# Nanobody variants against an LpdD-like protein

The starting design was a nanobody modelled against a helix of an LpdD-like chaperone-like domain-containing protein from Lactobacillales.

Target: MATFEVTEYGYSIQVQVDYIGADLFIQLTGGSHPHIGTVTTYCKENADKQVVRFPSHSGRFHKDDVLADVLLEEIAELLPQNCVITSGVHVDGISKEQIAGAFEMTKELASKIGTWLKIEKSPISHPKYQTIN

Starting nanobody: QVQLVESGGGLVQAGGSLRLSCAASGSIYSDLADGWYRQAPGKQRELVAAIDDKGVRIYGDFVKGRFTISRGNAKNTVYLQMNSLSVEDTAVYYCAAFIWDYFLRVNYYWGQGTQVTVSS

Folding the sequences together gives this model.
């Protein structure tokens, strides 16, 4: 499990990344009322993506699945198999700058997830001196 | 053969700083990522910092802005600058390099570790 957070534009966005076997489960949340607004699924084998959108109230951040798309754009090539992303960002009285900021913060989080995926495949938790044959 | 050698560990007072270095022998360089890990007595190994092939850095939650991972100009040396050290940072620190092998699988090199001890 890994957790990454970016704080800019007066609020934070967080991702929590877990392996379930070889599959990846990602929770993207942010703002004053973290929640699940959308669920995005991605199948690495055929590049199939599907989205479920839960009903939202006026004033919720309506681009939750677009934020999940930002994550996938960076990490899809690094995925071993299936991926599920939940996304729910809510900022009371969100400004246009804060909406644009959500994309920027999510791109930064996507880059951090990418780096983590590159190193998490190590089979050894305690380092030992090794040579390559 | 390729070896990773950590240096720069030692005894330091709380609030102090250390700079760890990791040098690769031979012509190796990582093509996926480099990292620093630590293991304290009675604890599990944990990620301190990593830097990938695009220069994107990640840090463990406990770092809280105090440490910085970087690479030397030739990319065969990786540094960990550690500031504002506390007793909780006492551990053996290991560097690692992650590469694609001949069969396009992830492989790794690990160092033997360098001791960091922070006195109160």
């Amino acid at each position: 499990m890994a957790t990454f957070e970016v704080t800019e534009y007066g609020y934070s966005i967080q991702v929590q990344v877990d392996y379930i076997g070889a599959d990846l489960f990602i929770q993207l949340t942010g703002g004053s009322h973290p929640h699940i607004g959308t669920v995005t699924t991605y199948c690495k084998e055929n590049a199939d993506k599907q989205v479920v959108r839960f009903p939202s109230h006026s004033g919720r951040f309506h681009k939750d699945d677009v934020l999940a798309d930002v994550l996938l754009e960076e990490i899809a090539e690094l995925l071993p198999q299936n991926c599920v992303i939940t996304s729910g960002v809510h900022v009371d009285g969100i400004s246009k700058e804060q909406i644009a900021g959500a994309f920027e913060m999510t791109k930064e989080l996507a880059s951090k997830i990418g780096t983590w995926l590159k190193i998490e495949k190590s089979p050894i938790s305690h380092p030992k001196y090794q040579t390559i044959n | 053969q390729v070896q990773l050698v950590e240096s720069g560990g030692g005894l330091v007072q709380a609030g102090g700083s250390l700079r760890l270095s990791c040098a690769a022998s031979g012509s190796i360089y990582s093509d996926l990522a480099d990292g620093w890990y630590r293991q304290a007595p009675g604890k599990q190994r944990e990620l301190v910092a990593a830097i990938d092939d695009k220069g994107v850095r990640i840090y463990g939650d406990f770092v809280k802005g105090r440490f910085t991972i970087s690479r030397g100009n030739a990319k065969n040396t990786v540094y960990l600058q550690m500031n504002s050290l506390s007793v909780e940072d006492t551990a053996v620190y290991y560097c690692a390099a992650f590469i694609w092998d001949y069969f396009l699988r992830v492989n790794y090199y690990w160092g033997q570790g360098t001791q960091v001890t922070v006195s109160s």

Residues are numbered sequentially along each chain, not by an antibody scheme. The binder's CDR2 supplied most of the interface. Asp52 and Asp53 formed salt bridges with target Lys118, and Asp52 also hydrogen-bonded to target Thr115. Val56 rested on target Ser111, and Ile58 on target Phe4, Lys112, Thr115 and Trp116. Binder Leu47, Ala50 and Phe98 gathered around target Ile119. All structures and outcomes here were predicted by models, and none was tested experimentally.

## Aspartate 52 to lysine, aspartate 53 to arginine, tyrosine 109 to phenylalanine

This mutant scored below the starting design, the initial reference, and could not be placed reliably. Putting positive charges opposite target Lys118 probably turned attraction into repulsion, although the edits were not separated.

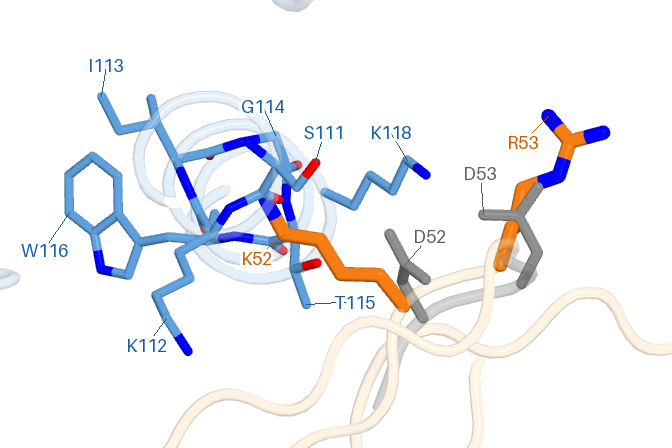
Aspartate 52 to lysine and aspartate 53 to arginine on the earlier pose, near target Thr115 and Lys118, with old side chains gray, new ones orange and target residues blue. In every panel, a dashed line is a polar contact in that particular model; the description keeps to bonds found in a majority of the models.

## Alanine 50 to glutamine

Computed binding went down. Ala50 had lain against target Ile119, and no dependable pose remained, suggesting that a longer, polar side chain fitted poorly there.

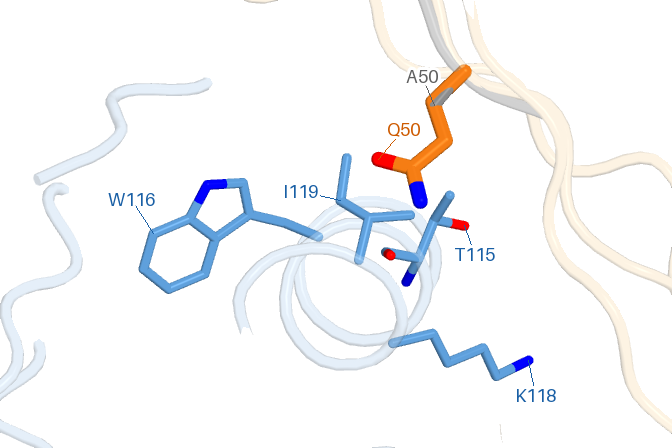
Alanine 50 to glutamine on the earlier pose, near target Trp116 and Ile119.

## Isoleucine 58 to tryptophan, phenylalanine 98 to isoleucine, tyrosine 109 to alanine

The modelled interface deteriorated, and the pose became uncertain. Tryptophan may have crowded Ile58's site beside target Phe4 and Trp116, but either CDR3 edit could also have contributed.

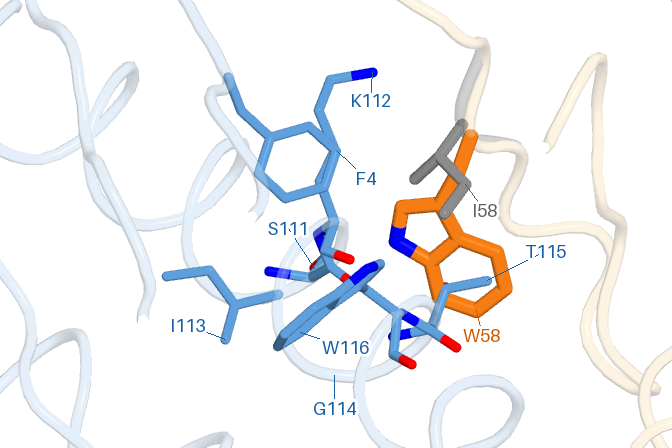
Isoleucine 58 to tryptophan on the earlier pose, near target Phe4, Lys112 and Trp116.

## Isoleucine 51 to leucine

This edit was computed to be unfavorable and left the binder's placement unresolved. Ile51, in CDR2, had made no consistent target contact, so the contacts did not explain the result.

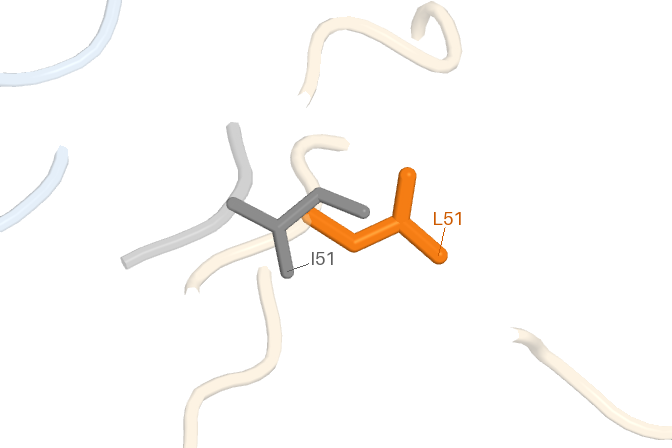
Isoleucine 51 to leucine, with no target residue close enough to draw.

## Tyrosine 109 to arginine

Arginine was predicted to diminish binding. Tyr109, in CDR3, had only grazed target Gln130, too little to explain why the mutant lacked a reliable pose.

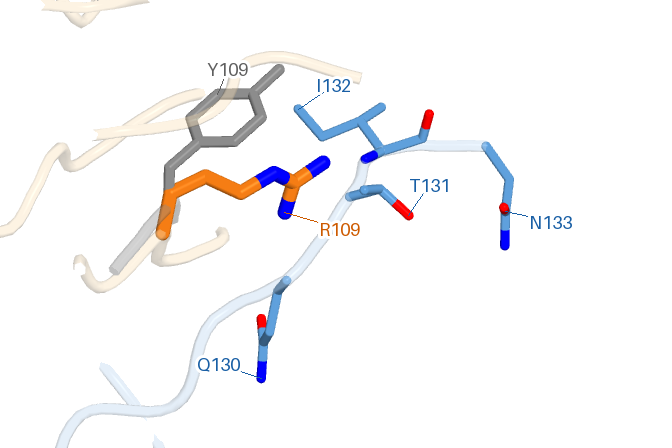
Tyrosine 109 to arginine on the earlier pose, near target Gln130 and Ile132.

## Alanine 50 to tyrosine, tyrosine 109 to serine

The pair scored below the reference, without a trustworthy pose. An aromatic ring plausibly overfilled Ala50's space beside target Ile119, though serine's share was unknown.

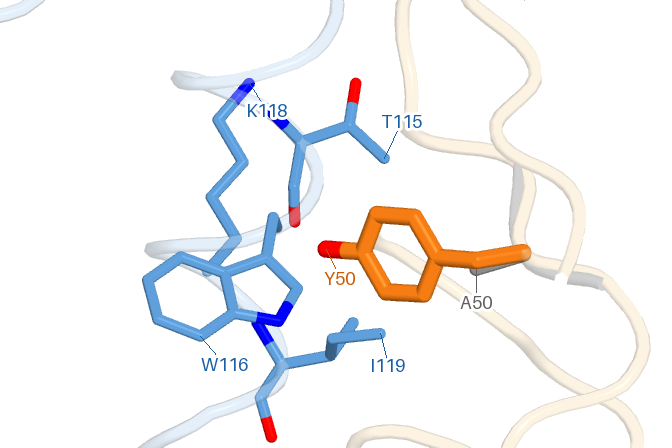
Alanine 50 to tyrosine on the earlier pose, near target Trp116 and Ile119.

## Alanine 33 to valine, alanine 50 to proline

Computed binding went down, and no clear pose emerged. Both alanines had bordered target Ile119, Ala33 of CDR1 only lightly. Added bulk, or proline's constraint on the backbone, may have disturbed that fit.

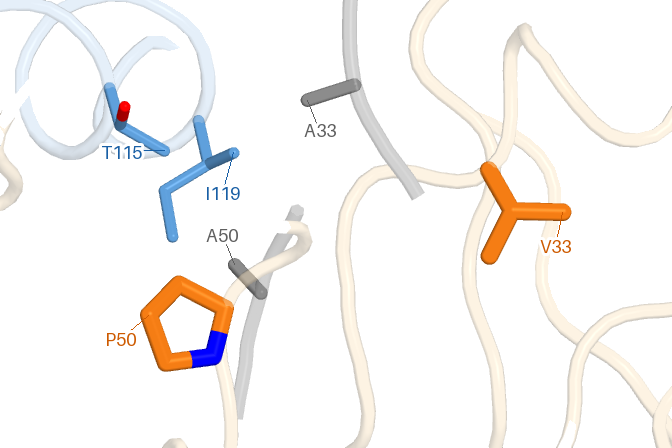
Alanine 33 to valine and alanine 50 to proline on the earlier pose, near target Thr115 and Ile119.

## Tyrosine 108 to lysine

This mutant scored above the reference and replaced it. The pose shifted: whereas Tyr108 in CDR3 had brushed target Gln130, lysine lightly met target Ile119, Glu120 and Lys121. A flexible, positive side chain may have suited the helix end near that glutamate.

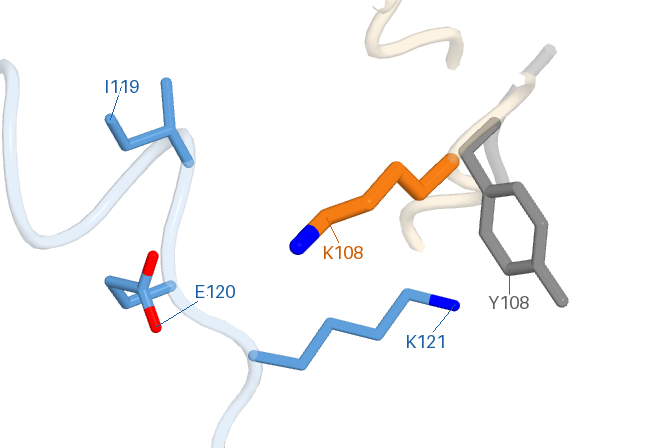
Tyrosine 108 to lysine near target Ile119, Glu120 and Lys121, with the old binder overlaid on the new pose.

## Aspartate 31 to isoleucine, valine 56 to threonine

Computed binding went up, and both edits were kept. Position 31 made no steady contact before or after, while Thr56 reached target Lys112 as well as Ser111. The pose moved, bringing binder Ala33, Tyr37 and Gln44 against target Lys118, Ile119 and Lys128, respectively. Binder Leu47, Asp52 and Ile58 lost their respective packing with target Ile119, Lys118 and Phe4. Neither edit could be credited alone.

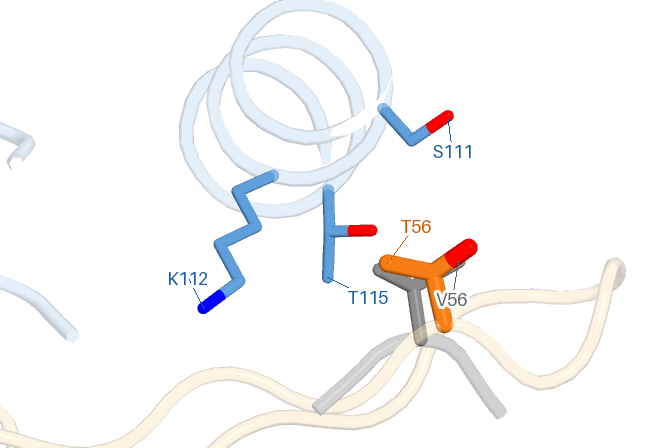
Valine 56 to threonine beside target Ser111, Lys112 and Thr115.

## Phenylalanine 98 to valine

The modelled interface improved greatly, making this mutant the reference. Phe98 had by now lain against target Lys118, whereas valine met Ile119 in a shifted pose. Binder Asp52 and Ile58 regained their packing with target Lys118 and Phe4, and binder Val106 reached target Lys121. Contacts with target Lys128, Gln130 and Ile132 disappeared. The smaller hydrophobic side chain probably let the helix seat more closely.

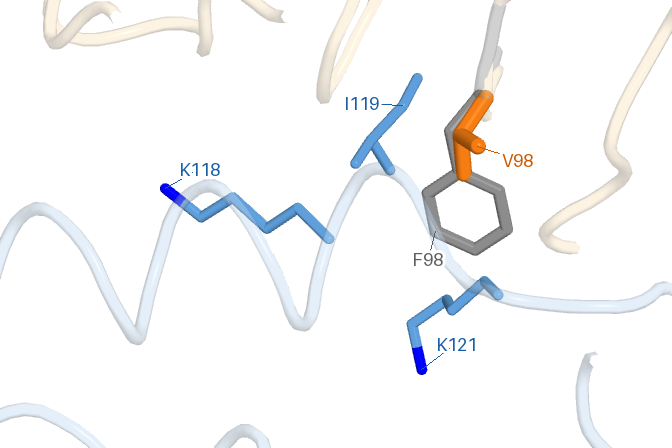
Phenylalanine 98 to valine near target Lys118, Ile119 and Lys121, with the old binder overlaid on the new pose.

## Alanine 50 to arginine, lysine 108 to arginine

Together these edits were predicted to diminish binding sharply, and the mutant had no reliable placement. In the reference, Ala50 touched target Ile119 and Lys108 hydrogen-bonded to that residue's backbone. Crowding at position 50 would agree with earlier mutants, but disruption of the hydrogen bond was also possible.

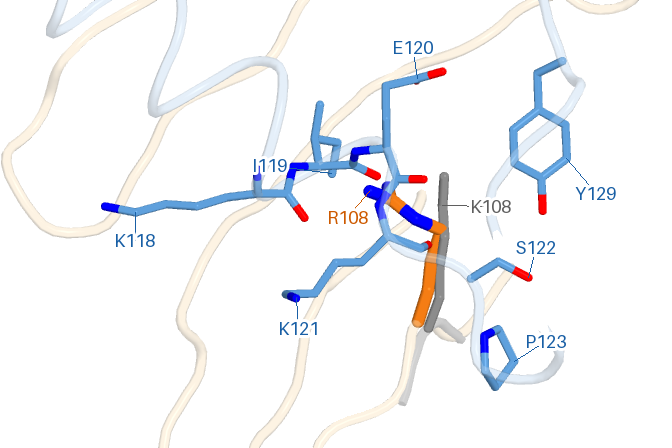
Lysine 108 to arginine on the earlier pose, near target Ile119, Glu120 and Lys121.

## Threonine 56 to valine, tryptophan 100 to arginine, valine 106 to glutamate

This combination was predicted to boost binding and became the reference. The restored Val56 lay against target Ser111 and Lys112, with a backbone hydrogen bond to Thr115 replacing threonine's packing there. Position 100 had no steady contact in either form, and Glu106 gave up valine's contact with target Lys121. Charged residues may have suited these CDR3 sites better than hydrophobic ones, but no edit's effect was isolated.

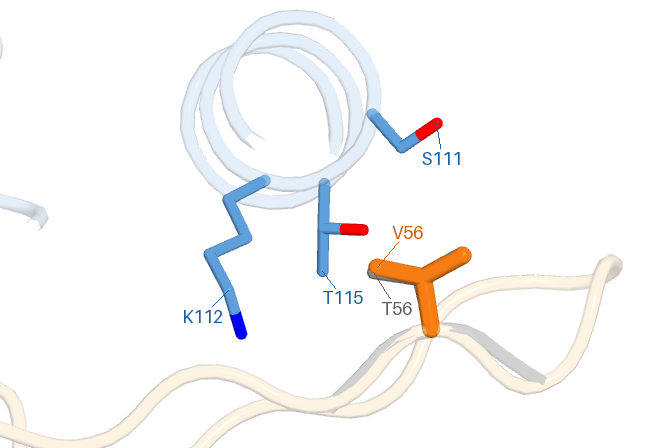
Threonine 56 to valine beside target Ser111, Lys112 and Thr115.

## Aspartate 34 to glutamate

Computed binding was essentially unchanged, so the reference stood. Either CDR1 residue only skimmed target Ile119. Binder Val56 lost its backbone hydrogen bond to target Thr115, suggesting that this bond mattered little.

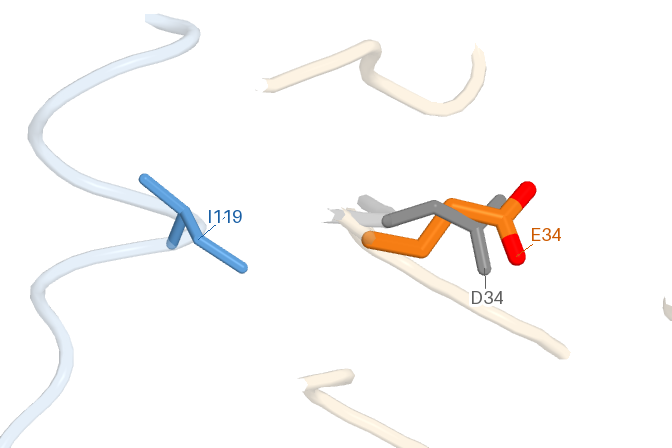
Aspartate 34 to glutamate near target Ile119.

## Glycine 35 to histidine

Histidine was computed to be strongly unfavorable. It pressed against target Ile119, which glycine had scarcely reached, but binder Ala33 lost its packing with target Lys118 and Ile119, and binder Tyr37 its hydrogen bond to the Ile119 backbone. The ring apparently acted as a wedge.

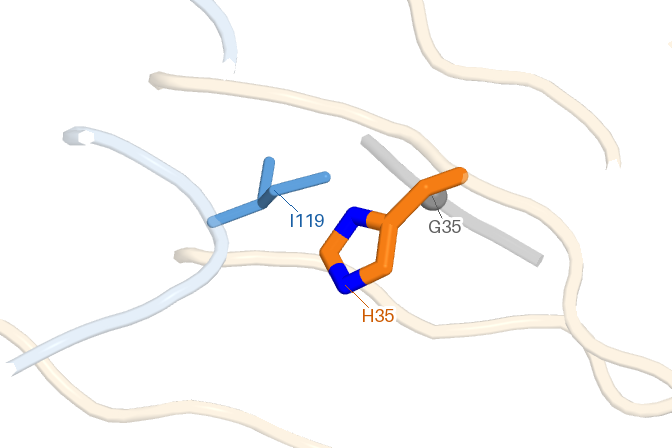
Glycine 35 to histidine near target Ile119.

## Aspartate 34 to asparagine

The mutant scored about level with the reference and was not kept. Contact with target Ile119 stayed marginal, and the charge at binder position 34 appeared dispensable.

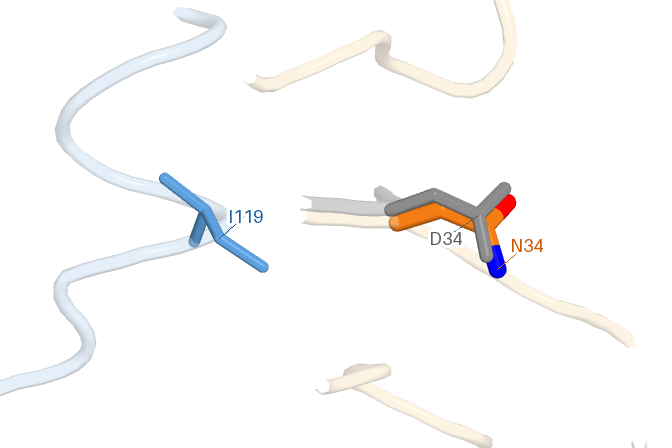
Aspartate 34 to asparagine near target Ile119.

## The resulting design and the target's preferences

The best design scored far above the start. It carried aspartate 31 to isoleucine, phenylalanine 98 to valine, tryptophan 100 to arginine, valine 106 to glutamate and tyrosine 108 to lysine.

Final nanobody: QVQLVESGGGLVQAGGSLRLSCAASGSIYSILADGWYRQAPGKQRELVAAIDDKGVRIYGDFVKGRFTISRGNAKNTVYLQMNSLSVEDTAVYYCAAVIRDYFLRENKYWGQGTQVTVSS

Its interface was predicted with confidence. Alongside the original CDR2 contacts, binder Lys54 formed a salt bridge with target Glu74, though close to the like charge of Lys118. Framework Tyr37 hydrogen-bonded to target Glu120 and the Ile119 backbone.

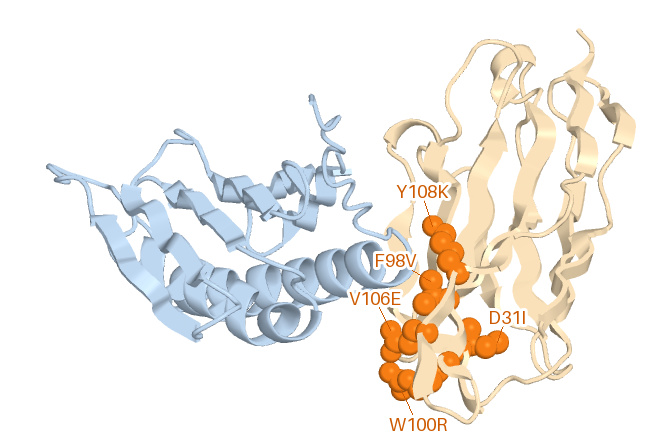
The final complex, with the target pale blue, the binder pale orange and side chains that differ from the start as orange spheres.

The predictions favored a close hydrophobic cradle for target Ile119, formed by binder Ala33, Tyr37, Leu47, Ala50 and Val98, with Gly35 leaving room. Valine in place of phenylalanine at 98 gave the clearest single gain. They also favored hydrogen-bond donors facing the Ile119 backbone, as binder Tyr37 and Lys108 did. Along the helix, the best designs kept acidic residues at binder positions 52 and 53 opposite target Lys118, valine or threonine at 56, and isoleucine at 58. The predictions argued against bulk at binder positions 35 and 50 and, less certainly because the edits came in groups, against positive charge at 52 and 53 or a large ring at 58. They also favored leaving binder Ile51 and Tyr109 alone, for reasons the contacts did not reveal.